A lysine on one helix of the target, a DUF892 family protein from an Oscillospiraceae bacterium, stands out in this binding site: both interface helices of the starting minibinder touch it. Beside it lies a methionine-rich surface bordered by charged residues. Every structure and binding outcome described here comes from computation, not experiment.

Target sequence: MDTVRELLTEEECFSAVYKSAKMGAEAIINLLPKVTSDGLRSQMTRQLDGYERYAAAARRELERVGGPVKEENLIVRVTAKMGMAFHTLVDASTGHIAEMLIEGSNMNITDMTRLLNNCVDEEALRLVQEVVSFEGCNVEALKRYL

Starting binder sequence: SILRDMDFRMYMFAMKQLQQAARGFLKQIKETDDKKERKKLKKKLKIVYDRLKNAFDDFKAAGLDELADEDDIKEIEDLLKKAKKVLKQ

Structure prediction before any mutation:
Amino acid sequence: MDTVRELLTEEECFSAVYKSAKMGAEAIINLLPKVTSDGLRSQMTRQLDGYERYAAAARRELERVGGPVKEENLIVRVTAKMGMAFHTLVDASTGHIAEMLIEGSNMNITDMTRLLNNCVDEEALRLVQEVVSFEGCNVEALKRYL
Amino acid sequence: SILRDMDFRMYMFAMKQLQQAARGFLKQIKETDDKKERKKLKKKLKIVYDRLKNAFDDFKAAGLDELADEDDIKEIEDLLKKAKKVLKQ
Repeated sequence: MDTVRELLTEEECFSAVYKSAKMGAEAIINLLPKVTSDGLRSQMTRQLDGYERYAAAARRELERVGGPVKEENLIVRVTAKMGMAFHTLVDASTGHIAEMLIEGSNMNITDMTRLLNNCVDEEALRLVQEVVSFEGCNVEALKRYL
Repeated sequence: SILRDMDFRMYMFAMKQLQQAARGFLKQIKETDDKKERKKLKKKLKIVYDRLKNAFDDFKAAGLDELADEDDIKEIEDLLKKAKKVLKQ
């Protein structure tokens, strides 16, 4: 029995990558001031650089295909709420921050992996694969701070 | 839909963090004997309350609550009610 697949346009895939990367970057930006471990701070800076690169790459592809970059109100609101949540964090211990980041990265891996299975555009698939690999490395590197 | 599920998970993750922050401030308010510190904590709780309520209202307006377990919705509603009550004291 074949599973019916939801085929995603390249615009939809790049928009999903852009949204995911922007949320990752926002989380890091709001958490960095709370970090006391030099090792964790260095790791988070590398993660931020990666998220910013993927957001920029996705943005360029959206501009190329004429898609809306400022995107849906939902994307903007979710990103803002994520930043607000991390800004008001009560427990800023090294272990808790690492746990939160791992949870977010694993959610991203799940979402991006579903894109891999449902997007046909080769350029979008390549970018999504890079994000999945990147997030996998993030999760492994963050484990030492639990 | 894949994209709708993604939006749902992003909202749930953000609201989970706001819930944890609200619970943390509520705990600190309950444990504090210093009137000046309690007032500071209530200001912080008010910020988190407003943010959680706004996120929850947006979540429902987007229809994403249709994807949520009823227990998760109830938990958010109960927390908002508890926080509002404390802010009025």

The lysine is Lys81. The binder's first helix lays Met10, Tyr11, Phe13 and Ala14 along the largely nonpolar surface next to it, while Asp5, Asp7, Arg9 and Lys16 form salt bridges. The second helix meets the target from Arg77 to Thr88.

## Step 1: Asn54Asp

Asn54Asp, in the binder's second helix, leaves predicted binding essentially unchanged. A hydrogen bond to target Lys81 becomes a salt bridge, whose added attraction may be offset by the cost of drawing a charged group away from water. The starting design stays in place.

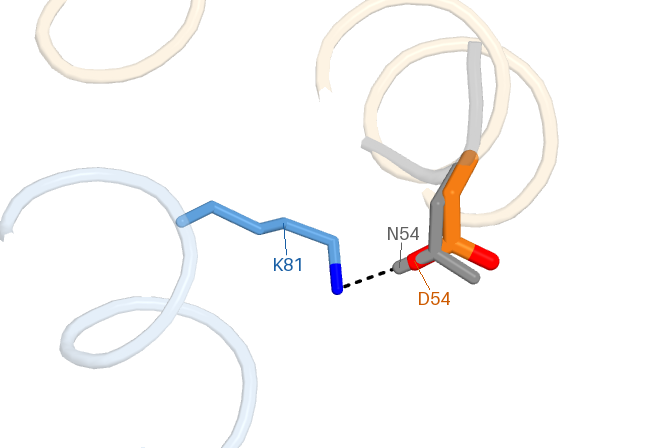
Asn54Asp beside target Lys81, with the old side chain in gray, the new one in orange and the target residue in blue. Here and below, any dashes link polar atoms that lie close in one sampled model; a bond that most other predictions lack is treated as absent in the text.

## Step 2: Arg9Trp

Predicted binding is reduced by Arg9Trp in the first helix. Arginine lies against target Met107 and pairs with Asp111, despite the nearby positive charge of Arg114. Tryptophan only grazes Met107. Losing the salt bridge and packing probably outweighs any relief from repulsion, and Arg9 is kept.

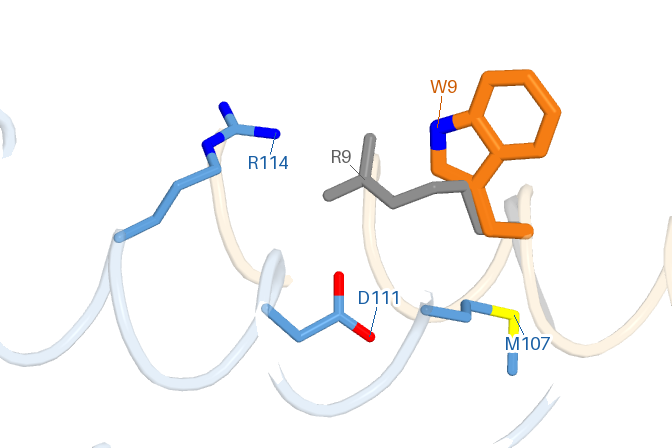
Arg9Trp with target Met107, Asp111 and Arg114.

## Step 3: Phe25Leu and Arg51Tyr

Together, Phe25Leu and Arg51Tyr improve predicted binding. In the first helix, leucine preserves phenylalanine's contact with target Val90. In the second, tyrosine gives up arginine's hydrogen bond to the backbone of target Met84 but rests against both Met84 and Lys81. Binder Leu18 also reaches Lys81. Broader packing may explain the gain, though neither replacement is tested alone. This becomes the best design so far.

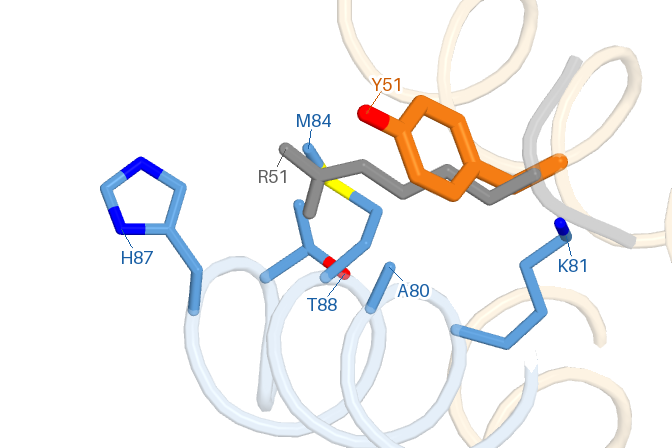
Arg51Tyr among target Ala80, Lys81, Met84, His87 and Thr88.

## Step 4: Asp5Ser and Asp7Gly

With Asp5Ser and Asp7Gly, predicted binding is reduced. These first-helix aspartates form salt bridges with target Arg114 and Lys19, respectively. Serine hardly reaches Arg114, and glycine makes no lasting contact. The missing charge pairs are a likely cause, and glycine may also loosen the helix. Both aspartates are retained.

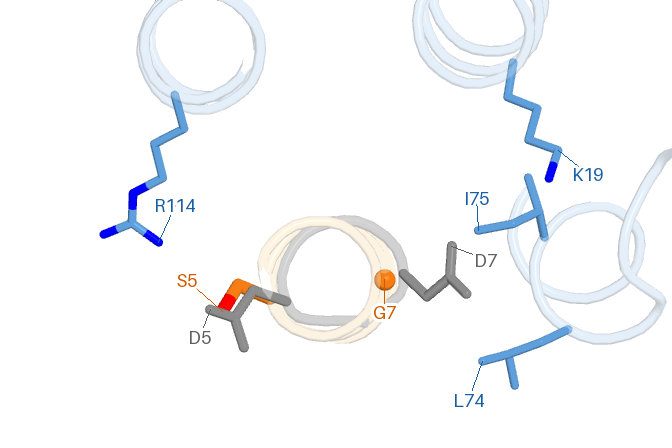
Asp5Ser and Asp7Gly with target Lys19, Leu74, Ile75 and Arg114.

## Step 5: Gln17Leu, Leu18Phe, Leu25Val and Asn54Ser

Combining Gln17Leu, Leu18Phe, Leu25Val and Asn54Ser reduces predicted binding. Leu17 adds target Ala85 and Met100 to the existing Phe86 contact, but Phe18 loses Lys81 and the shorter Val25 falls away from Val90. Ser54 still hydrogen-bonds to Lys81 without packing against it. The losses appear to outweigh the gains, although no single replacement can be blamed. None is carried forward.

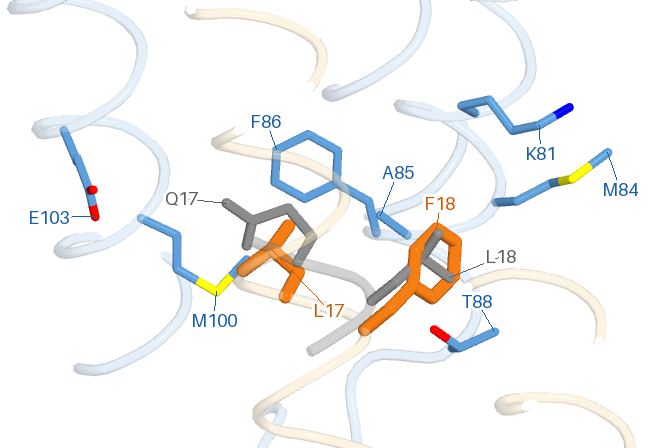
Leu18Phe and Gln17Leu near target Lys81, Ala85, Phe86 and Met100.

## Step 6: Ala14Met, Gln20Thr, Ile47Val and Tyr51Ala

Predicted binding is improved when Ala14Met, Gln20Thr, Ile47Val and Tyr51Ala are made together. Ala14, midway along the first helix, only brushes target Val78, Lys81 and Met82, whereas methionine's long, flexible side chain settles against all three. Position 20 stays marginal, Val47 draws back from target Met84, and Ala51 keeps Met84 while giving up Lys81. Binder Ala21 gains a contact with target Ala85.

Filling the space at position 14 is a plausible explanation, but its effect is not isolated. All four replacements enter the best design so far.

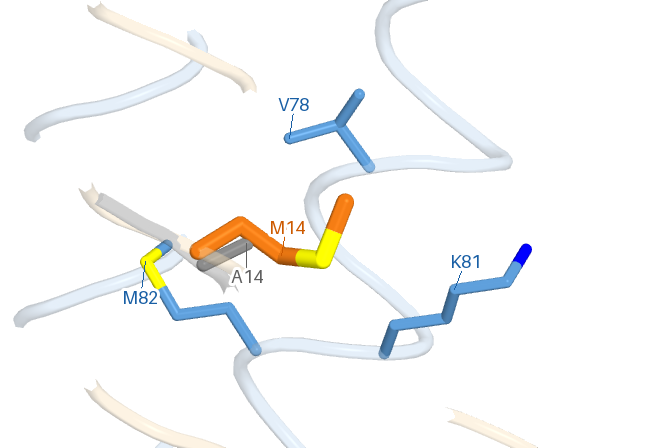
Ala14Met with target Val78, Lys81 and Met82.

## Step 7: Leu3Trp, Arg9Tyr, Lys16Arg and Ala55Tyr

The set Leu3Trp, Arg9Tyr, Lys16Arg and Ala55Tyr greatly reduces predicted binding. Trp3 trades target Leu8 for Ser15 and Ala16, Arg16 maintains the salt bridge to Glu103, and Tyr55 adds hydrogen bonds to the target backbone at Val78 and Met82. Tyr9 hydrogen-bonds to target Arg114, but the bridge to Asp111 disappears, as does the one between binder Asp5 and Arg114. The new aromatic contacts apparently cannot make up for these charge pairs, and the set is dropped.

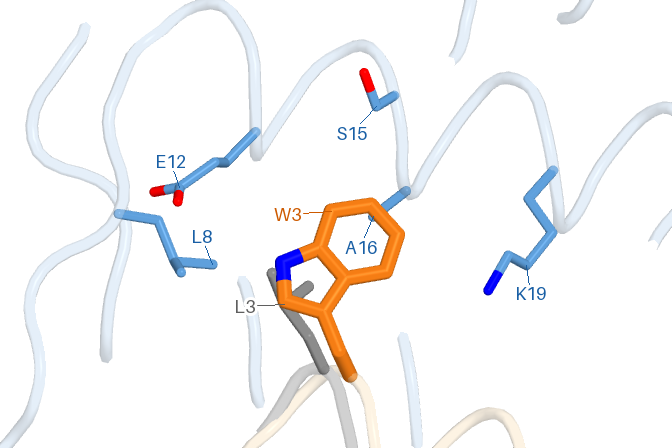
Leu3Trp among target Leu8, Glu12, Ser15, Ala16 and Lys19.

## Step 8: Ala51Pro and Ala55Arg

Ala51Pro and Ala55Arg, both in the second helix, sharply reduce predicted binding. Proline loses the contact with target Met84 and, lacking an amide hydrogen, may distort the helix. Arginine puts a positive charge beside target Lys81, which also loses its contacts with binder Met14 and Leu18. Either change could be responsible, and both alanines remain.

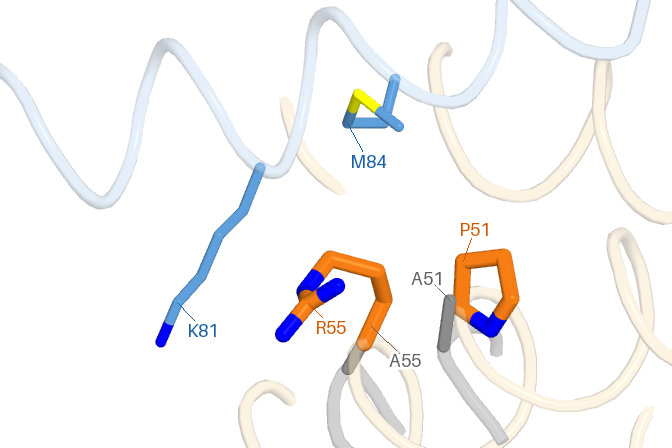
Ala55Arg and Ala51Pro beside target Lys81 and Met84.

## Step 9: Gln17His

On its own, Gln17His reduces predicted binding. The first-helix histidine keeps glutamine's contact with target Phe86 and adds Met100, while binder Gln28 loses target Val90. These contacts do not clearly explain the decline. Glutamine stays.

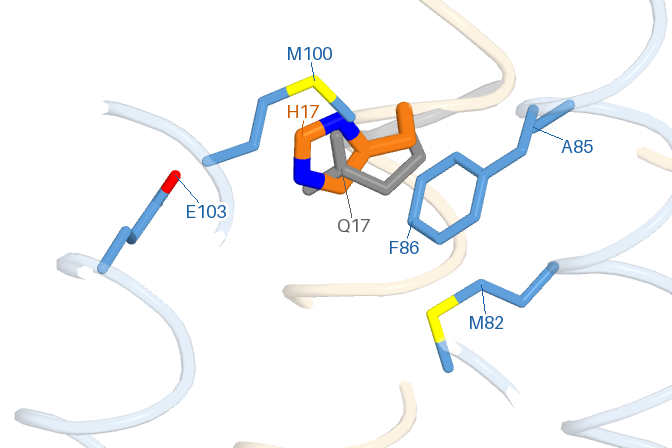
Gln17His with target Met82, Ala85, Phe86, Met100 and Glu103.

## Step 10: Leu3Lys

Predicted binding is about the same with Leu3Lys, near the binder's amino terminus. Packing against target Leu8 and Glu12 gives way to a salt bridge with Glu71, at the price of approaching the positively charged Lys19. Gains and losses may cancel, and the best design so far keeps leucine.

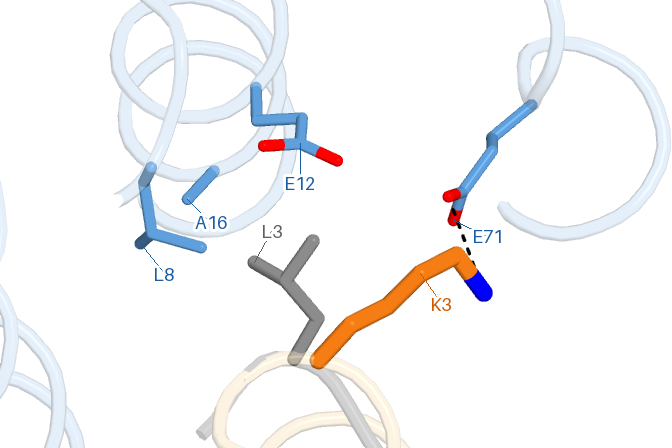
Leu3Lys with target Leu8, Glu12, Ala16 and Glu71.

## Step 11: Ala21Val

The first-helix replacement Ala21Val reduces predicted binding. Alanine touches only target Ala85, while valine also reaches Thr88 and Leu89, and binder Leu18 loses target Lys81. The branched side chain may crowd a close approach between the proteins, and valine also favors helices less than alanine does. Ala21 is retained.

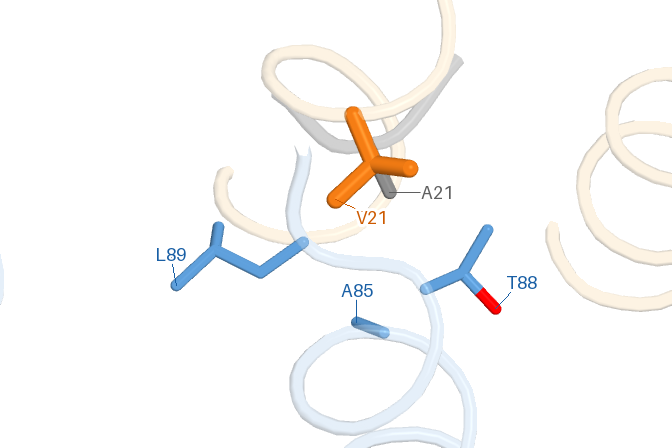
Ala21Val beside target Ala85, Thr88 and Leu89.

## Step 12: Ala51Ser

Ala51Ser makes no appreciable difference to predicted binding. Alanine rests on target Met84, whereas serine only skims Met84 and Lys81. Binder Val47, one turn away on the second helix, picks up Met84 and may compensate. Binder Leu18 again loses Lys81, suggesting that this loss alone does not explain the previous step. Serine is not adopted.

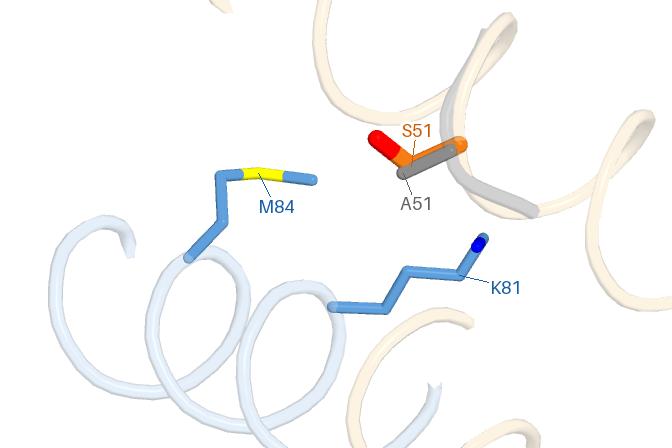
Ala51Ser with target Lys81 and Met84.

## Step 13: Ala21Ile

Predicted binding is reduced with Ala21Ile. Isoleucine adds target Leu89 to the Ala85 contact, but binder Gln17 leaves target Phe86, and Lys81 loses both its packing with binder Leu18 and its hydrogen bond from Asn54. As with valine, extra bulk here seems to disturb the surrounding fit, and alanine remains.

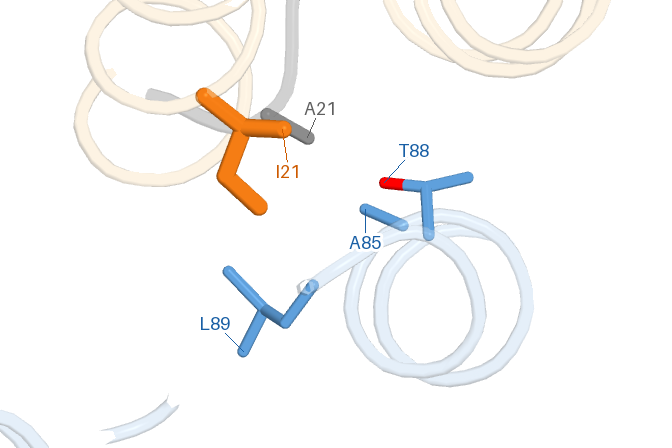
Ala21Ile near target Ala85, Thr88 and Leu89.

## Step 14: Asp7Ala and Ala51Tyr

Pairing Asp7Ala with Ala51Tyr greatly reduces predicted binding. Ala7 forfeits the salt bridge to target Lys19. Tyr51 regains Lys81 alongside Met84, while binder Ala21 loses target Ala85. Tyrosine was part of the gain in step 3, so suspicion falls on the loss of Asp7, as in step 4. However, the ring may fit less well now that binder Met14 also occupies space near Lys81. Neither replacement is kept.

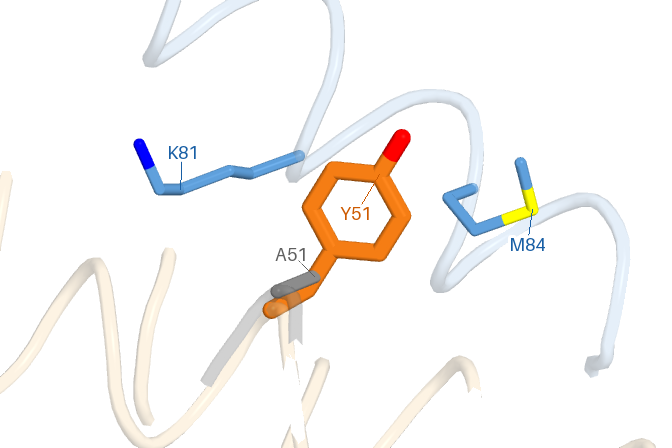
Ala51Tyr beside target Lys81 and Met84.

## Step 15: Met6Gln

Met6Gln, early in the first helix, improves predicted binding. Methionine lies against target Ala16, Asp111 and Met112. Glutamine gives up Met112 but keeps the other two, and forms hydrogen bonds with Lys19, Ser20 and the backbone of Ala16. Its amide can both donate and accept hydrogen bonds, which probably suits this partly polar patch better than methionine does. Gln6 is carried forward.

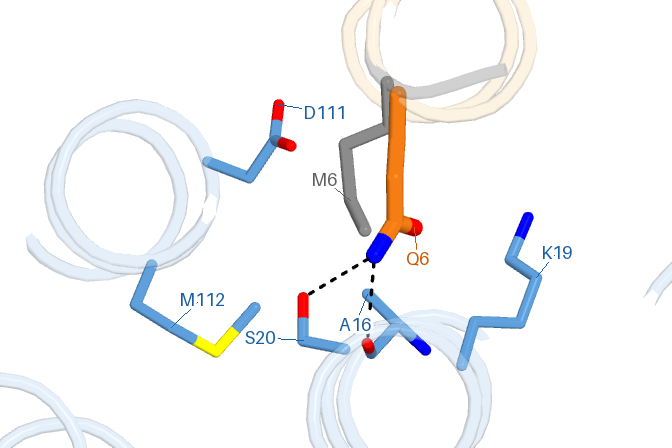
Met6Gln among target Ala16, Lys19, Ser20, Asp111 and Met112.

## Step 16: Ile2Tyr and Ala21Glu

Predicted binding is greatly reduced by Ile2Tyr with Ala21Glu. Tyr2 loses isoleucine's contacts with target Glu6 and Asn118, reaching instead to Ala16, Leu115 and the backbone of Asp111. Glu21 leaves target Ala85 for Leu89 and Val90. The binder shifts on the target, and its Asp5 salt bridge to Arg114 and Gln6 hydrogen bond to Lys19 both break. Either larger side chain could drive the shift, and both are discarded.

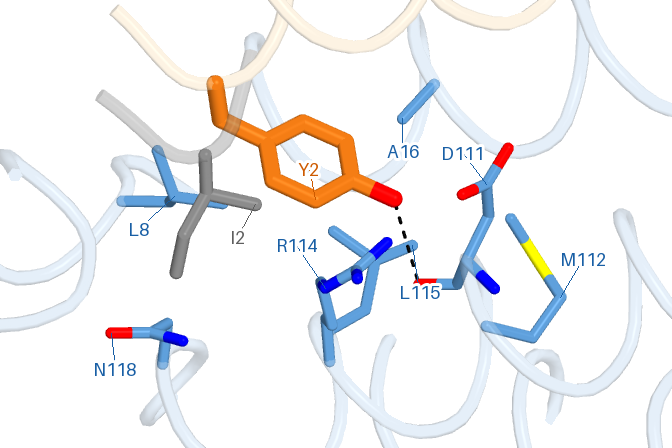
Ile2Tyr with target Leu8, Ala16, Asp111, Arg114, Leu115 and Asn118.

## What the target wants from a binder

The best design overall comes from step 15, with predicted binding greatly improved over the start and a confidently modelled interface. It carries Met6Gln, Ala14Met, Gln20Thr, Phe25Leu, Ile47Val and Arg51Ala.

Final binder sequence: SILRDQDFRMYMFMMKQLQTAARGLLKQIKETDDKKERKKLKKKLKVVYDALKNAFDDFKAAGLDELADEDDIKEIEDLLKKAKKVLKQ

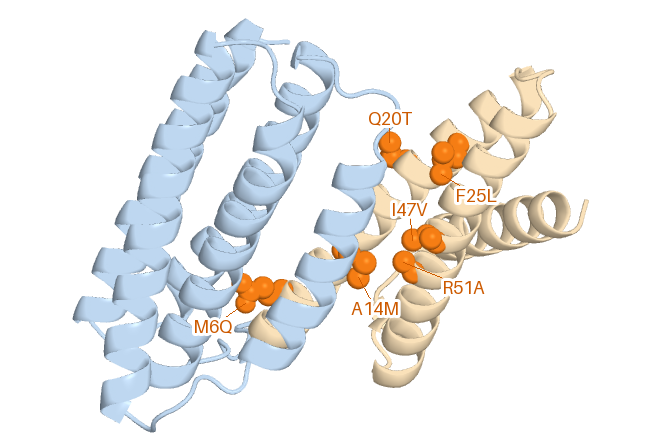
The final complex, with the target in pale blue, the binder in pale orange and the side chains that differ from the start as orange spheres.

The predictions favor a first helix with a nonpolar center. Binder Met10, Tyr11, Phe13 and Leu18 cover target Met23, Leu74, Val78, Met82, Ala85 and Met107, and methionine at position 14 fills out this face, although it was tested only in combination. Around that center, they favor matched polar partners: glutamine at position 6 for target Ala16, Lys19 and Ser20, aspartates at 5 and 7 for Arg114 and Lys19, and positive side chains at 9 and 16 for Asp111 and Glu103.

Alanine is preferred at binder position 21 and glutamine at 17. The favored second helix presents small side chains at 51 and 55, with serine tolerated at 51 and either asparagine or aspartate at 54. The predictions argue against removing the first helix's salt bridges or enlarging position 21 and, less directly, against glycine or proline within the helices or a positive charge at position 55 facing target Lys81.